Interviewer: A lysine on the target, a YhcH/YjgK/YiaL family protein from Bacillales, meets the second helix of a 94-residue minibinder.

The target's sequence: MITGNIDDLIEQKSLAENLQSKLTFLKEFDSSQYSAGRHDIDENLFFFLNEYETKEEPDCIWEAHRKYLDIHYILEGKENIAVDHINRQQIKENYDEAKDAIFLEGDVQTLIAMNPGDVMICFPKDSHKVGIITEEKQMVKKIVLKVKR

The starting binder: SEERRREAARALAEALGMLGYNPEERLSPDLSAEEAARRLAEFIEENARSMRSYFPGGRAAEFVRRMLEAVRSGDPERAEEIAEEVKRHSRPAQ

What happens around that lysine?

Designer: Target Lys99 hydrogen-bonds with binder Ser53 and the backbone of Ser50, and lies against binder Tyr54. Elsewhere, the binder's last residue, Gln94, nestles among target Glu63, His72 and Val130. All structures and binding changes here are computed predictions, with nothing measured in a lab.

Interviewer: Does the binder hold on more tightly with N22D and S50A?

Designer: Seemingly not; its predicted grip loosens, and no reliable pose emerges. The binder's loop residue Asn22 hydrogen-bonds to target Asp40, which an aspartate might repel, but the replacement in helix 2 could also contribute.

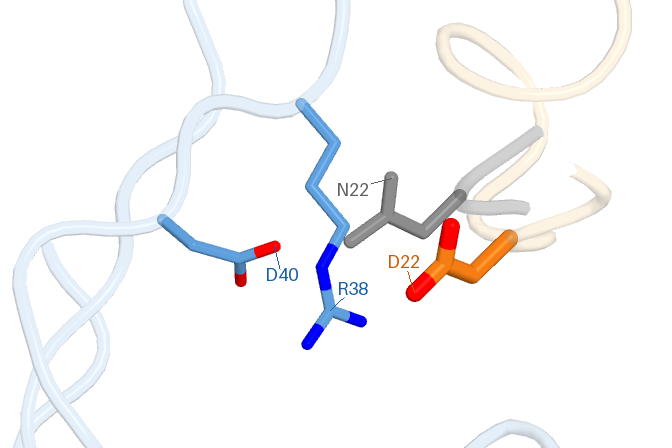
N22D beside target Arg38 and Asp40, with the old side chain gray, the new one orange and target residues blue. Dashes in these pictures mark polar contacts in a single prediction; some don't hold up in repeat predictions, and the text doesn't count them.

Interviewer: How does G20F compare with the starting design?

Designer: It falls short in predicted affinity, with an uncertain pose. Binder Gly20 only grazes target Arg38 and Phe48; perhaps its loop needs glycine's flexibility or lacks room for a ring.

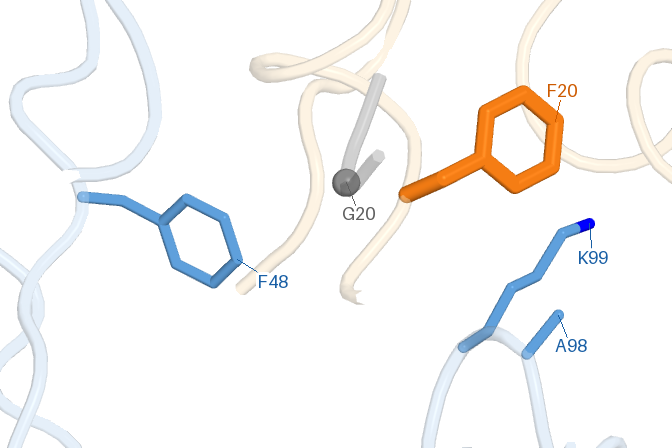
G20F with target Phe48, Ala98 and Lys99.

Interviewer: Is E25H with Q94Y beneficial, detrimental or neutral?

Designer: Detrimental, as modelled, and the binder cannot be placed with confidence. Its loop residue Glu25 has no lasting target contact, so suspicion falls on replacing the closely held Gln94.

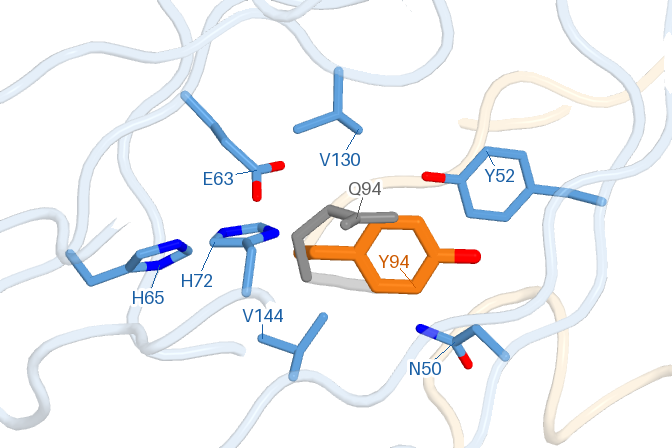
Q94Y among target Asn50, Tyr52, Glu63, His65 and His72.

Interviewer: Is N22D with K87M an upgrade or a downgrade?

Designer: A predicted downgrade, again without a dependable pose. Methionine cannot keep the salt bridge from binder Lys87, in helix 4, to target Glu51, though N22D may share the blame.

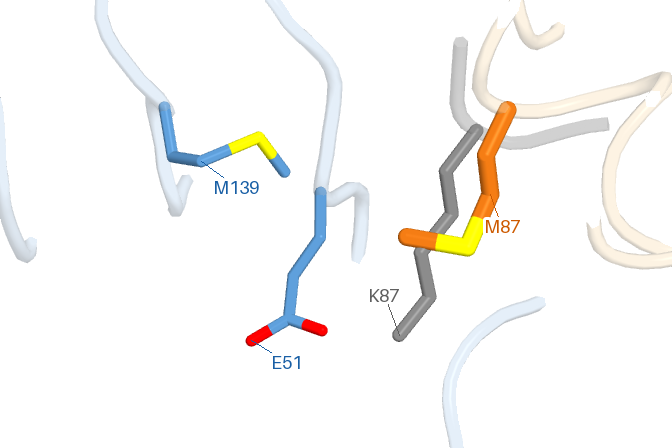
K87M beside target Glu51 and Met139.

Interviewer: Does Q94Y alone tighten the hold?

Designer: Apparently not; the modelled hold weakens and the pose is unresolved. Binder Gln94 hydrogen-bonds to target Lys142, with backbone hydrogen bonds to His65 and Lys146. Tyrosine may be too bulky for that pocket.

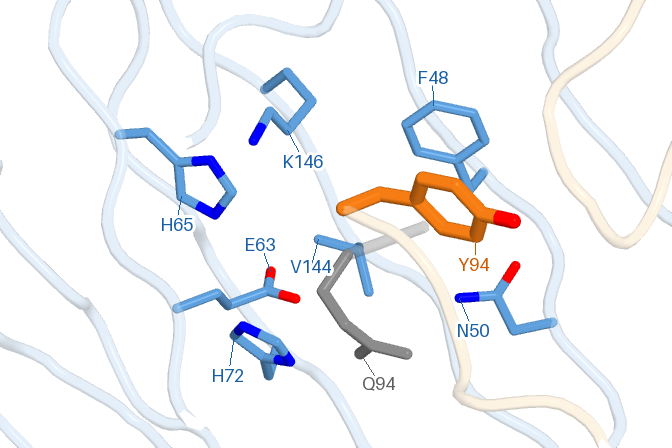
Q94Y with target Phe48, Glu63, His65, His72 and Lys146.

Interviewer: How does S1G with E14S measure up?

Designer: It outperforms the start in predicted affinity, and both replacements carry forward. In binder helix 1, Glu14 rests against target Ala36, whereas Ser14 hydrogen-bonds to that residue's backbone. Binder position 1 makes no steady contact either way, so the short hydroxyl side chain is the likelier cause, though it isn't isolated.

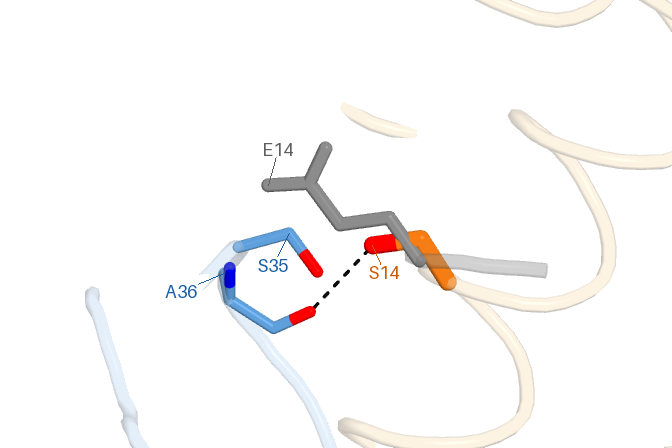
E14S beside target Ser35 and Ala36.

Interviewer: Which label fits R5L with Y54H?

Designer: Beneficial, by prediction, making this the best design so far. Binder His54 hydrogen-bonds to target Lys99 where tyrosine simply leans on it, and binder Pro56 gains contact with target Asp59. Position 5, in binder helix 1, stays off the interface, but an indirect contribution remains possible.

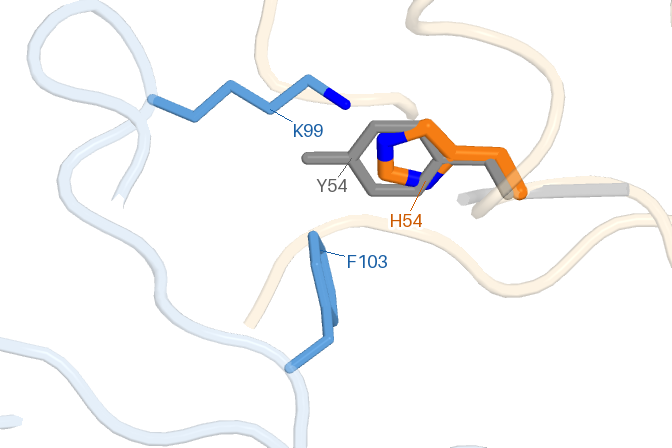
Y54H with target Lys99 and Phe103.

Interviewer: K87M with Q94N: upgrade or downgrade?

Designer: A large predicted downgrade. Binder Met87 still touches target Glu51 and Met139 but loses the salt bridge. Binder Asn94 keeps most of glutamine's partners, which points toward the missing charge, although this step cannot separate the two.

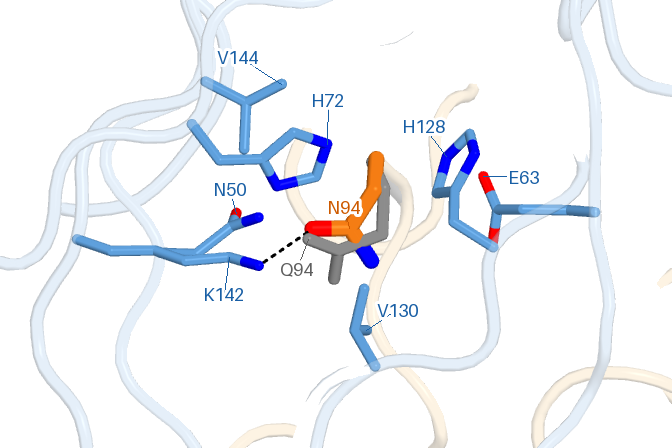
Q94N among target Glu63, His72, Val130 and Lys142.

Interviewer: Does S50D grip more tightly?

Designer: Seemingly not; the computed grip slackens. Binder Asp50 trades a backbone hydrogen bond to target Lys99 for a salt bridge, but sits near target Asp96. That repulsion, plus lost packing by binder Tyr21, Ser53 and Pro56, may outweigh the attraction.

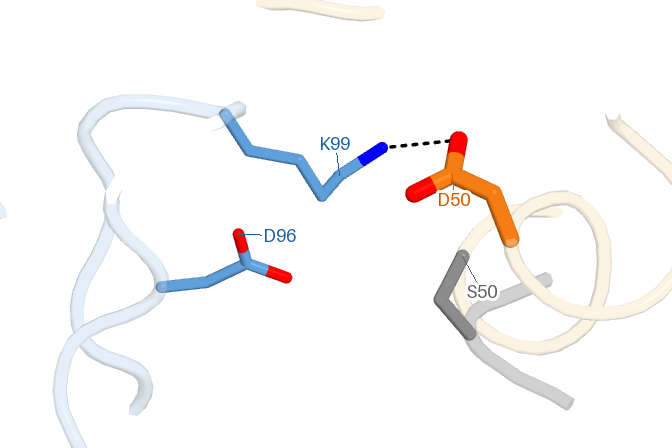
S50D with target Asp96 and Lys99.

Interviewer: How does M18R with H89N compare with the best design so far?

Designer: Its predicted affinity falls short. In helix 1, binder Met18 lies against target Ala36, while arginine merely brushes target Glu51. In helix 4, binder Asn89 loses histidine's faint touch on target Lys55. Binder Ser14 also loses its hydrogen bond, so disruption around target Ala36 is a plausible cause.

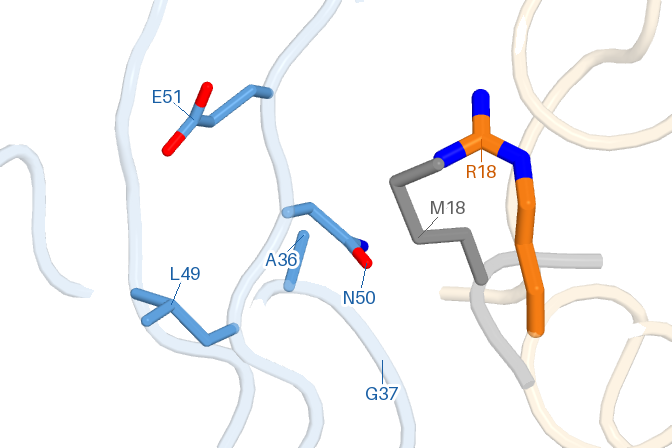
M18R with target Ala36, Gly37, Leu49, Asn50 and Glu51.

Interviewer: How would you label H54Y with Q94N?

Designer: Detrimental, in the prediction. Binder Tyr54 keeps a hydrogen bond to target Lys99, but binder Ser50 and Ser53 lose theirs. The shorter binder Asn94 meets target Val144 while giving up His72, Val130 and Lys142. Either replacement could be responsible.

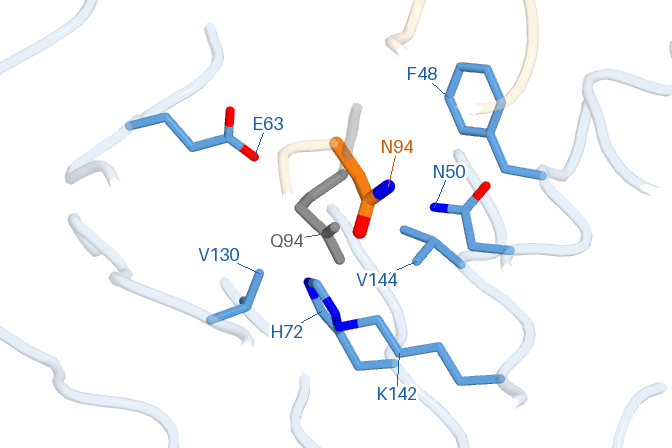
Q94N with target Phe48, His72, Val130, Lys142 and Val144.

Interviewer: Is Q94T an upgrade or a downgrade?

Designer: Neither; it is a predicted sideways move, so glutamine stays. Binder Thr94 retains the backbone hydrogen bonds and hydrogen-bonds to target Glu63, Asp70 and His128. Its link to target Lys142 goes, as do those from binder Ser50 and Ser53 to target Lys99, so gains and losses may cancel.

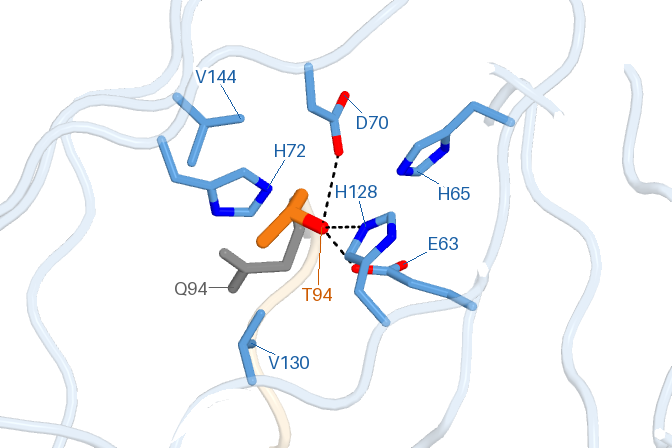
Q94T among target Glu63, His65, Asp70, His72 and His128.

Interviewer: Does S53R hold the target more firmly?

Designer: Seemingly yes, by a large predicted margin, and it carries forward. Binder Ser53 hydrogen-bonds to target Lys99 and touches Phe103. Arginine stretches across target Ile61 and Phe103 and forms a salt bridge with Glu93. Its long hydrocarbon stem and charged tip appear to suit this patch, despite the like charge of target Lys99 nearby. Binder Leu19 and Arg88 also gain backbone hydrogen bonds to target Lys99 and Lys55, respectively.

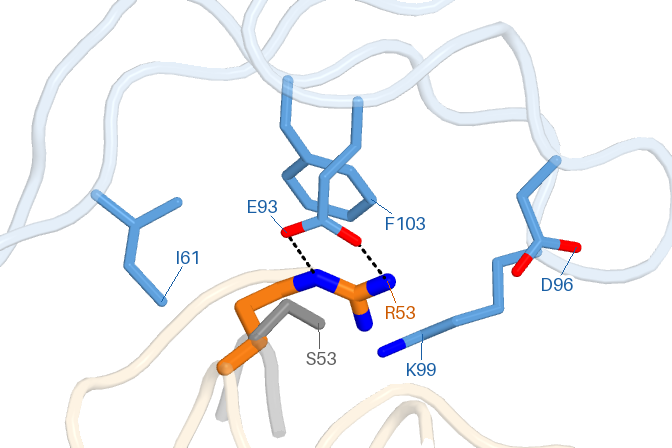
S53R with target Ile61, Glu93, Asp96, Lys99 and Phe103.

Interviewer: Where does G17Y stand against that design?

Designer: Far below it in predicted affinity. Binder Gly17, in helix 1, only skims target Gly37, Arg38, Phe48 and Asn50. Tyrosine presses against the first three, but binder Met18, Asn22 and Pro92 lose packing, suggesting that the ring wedges them away.

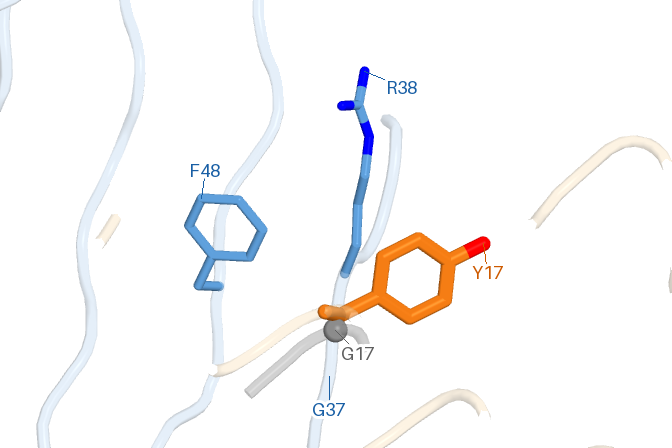
G17Y beside target Gly37, Arg38 and Phe48.

Interviewer: Beneficial, detrimental or neutral for S14T with Y21I?

Designer: Strongly detrimental, as computed. Binder Thr14 loses serine's hydrogen bond to target Ala36, and the binder's loop residue Ile21 hardly reaches target Lys99, which tyrosine lies against. Both new side chains branch close to the backbone, and either may fit poorly.

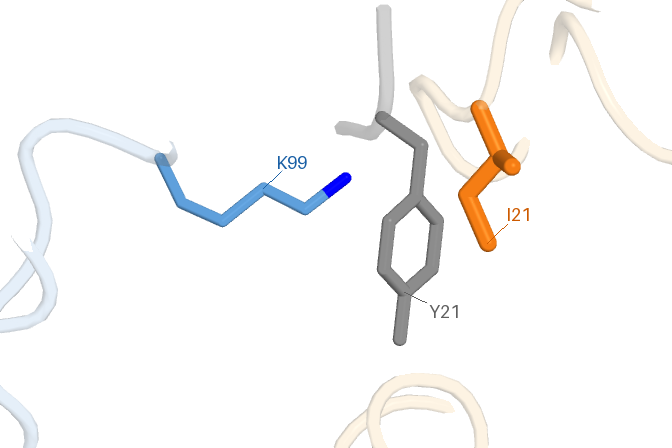
Y21I beside target Lys99.

Interviewer: Is L19K with R88A a move up or down?

Designer: Far down, by prediction, with no trustworthy pose. Binder Leu19, in helix 1, and Arg88, in helix 4, make backbone hydrogen bonds, so their contacts don't readily explain it. A new lysine near target Lys99 might be repelled.

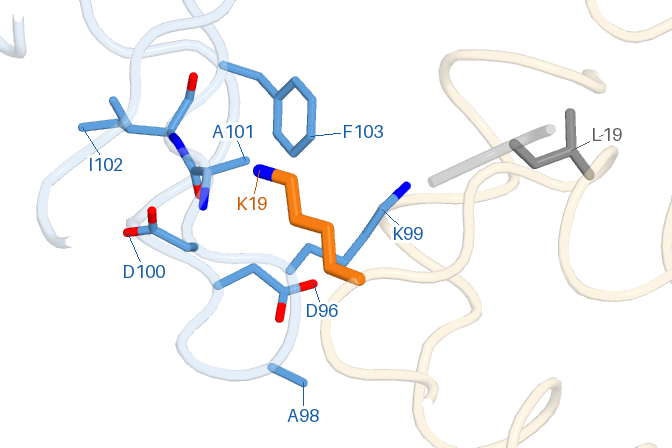
L19K laid onto the earlier design's pose, with target Asp96, Lys99, Asp100 and Phe103.

Interviewer: Does L19V with A93S strengthen the grip?

Designer: Apparently not; the modelled grip loosens greatly. Binder Val19 keeps the backbone bond to target Lys99. In the binder's tail, Ser93 exchanges alanine's contact with target Ile61 for a backbone hydrogen bond to target Asn50. Binder Arg53 also leaves Ile61, so lost hydrophobic packing may matter, whichever replacement causes it.

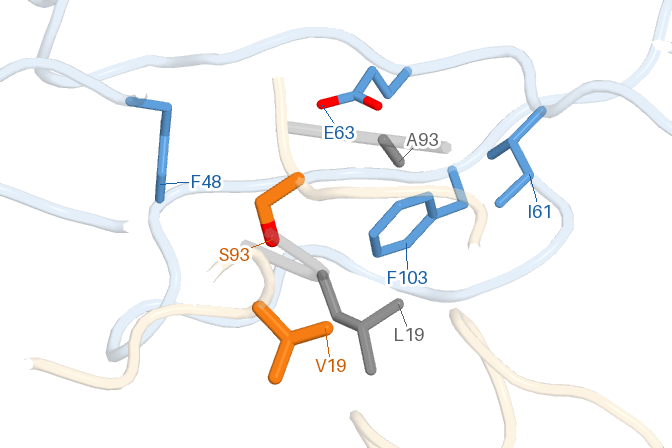
A93S and L19V with target Phe48, Ile61, Glu63 and Phe103.

Interviewer: Which design comes out best overall?

Designer: The one carrying S1G, R5L, E14S, S53R and Y54H. It is predicted to bind far better than the start, with a confidently modelled interface.

Its sequence: GEERLREAARALASALGMLGYNPEERLSPDLSAEEAARRLAEFIEENARSMRRHFPGGRAAEFVRRMLEAVRSGDPERAEEIAEEVKRHSRPAQ

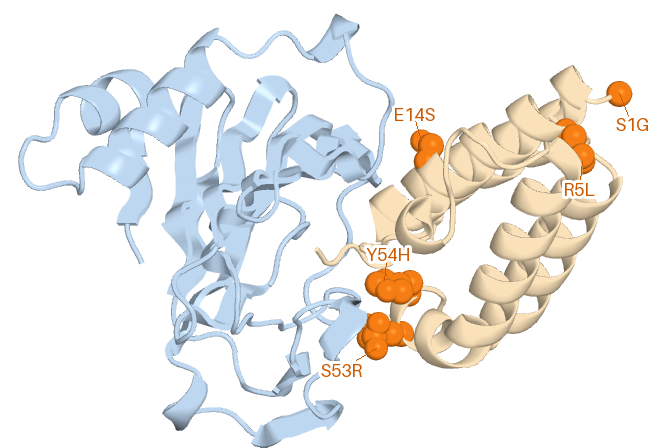
The final complex, with the target pale blue, the binder pale orange and side chains that differ from the start as orange spheres.

Interviewer: So what does this target want from a binder?

Designer: The predictions most clearly favor arginine at binder position 53, spanning target Ile61 and Phe103 to reach Glu93. They favor glycine over an aromatic ring at binder positions 17 and 20. At binder position 94, they prefer glutamine or threonine to tyrosine, with backbone hydrogen bonds to target His65 and Lys146.

Paired replacements give more tentative support to binder Ser14 and Met18 at target Ala36, binder Tyr21 and His54 at target Lys99, and a positive binder Lys87 opposite target Glu51. They also suggest keeping the binder's nonpolar Leu19 and Ala93. Finally, the predictions favor keeping acidic side chains away from the target's own: at binder position 50 near target Asp96, and possibly at binder position 22 near target Asp40.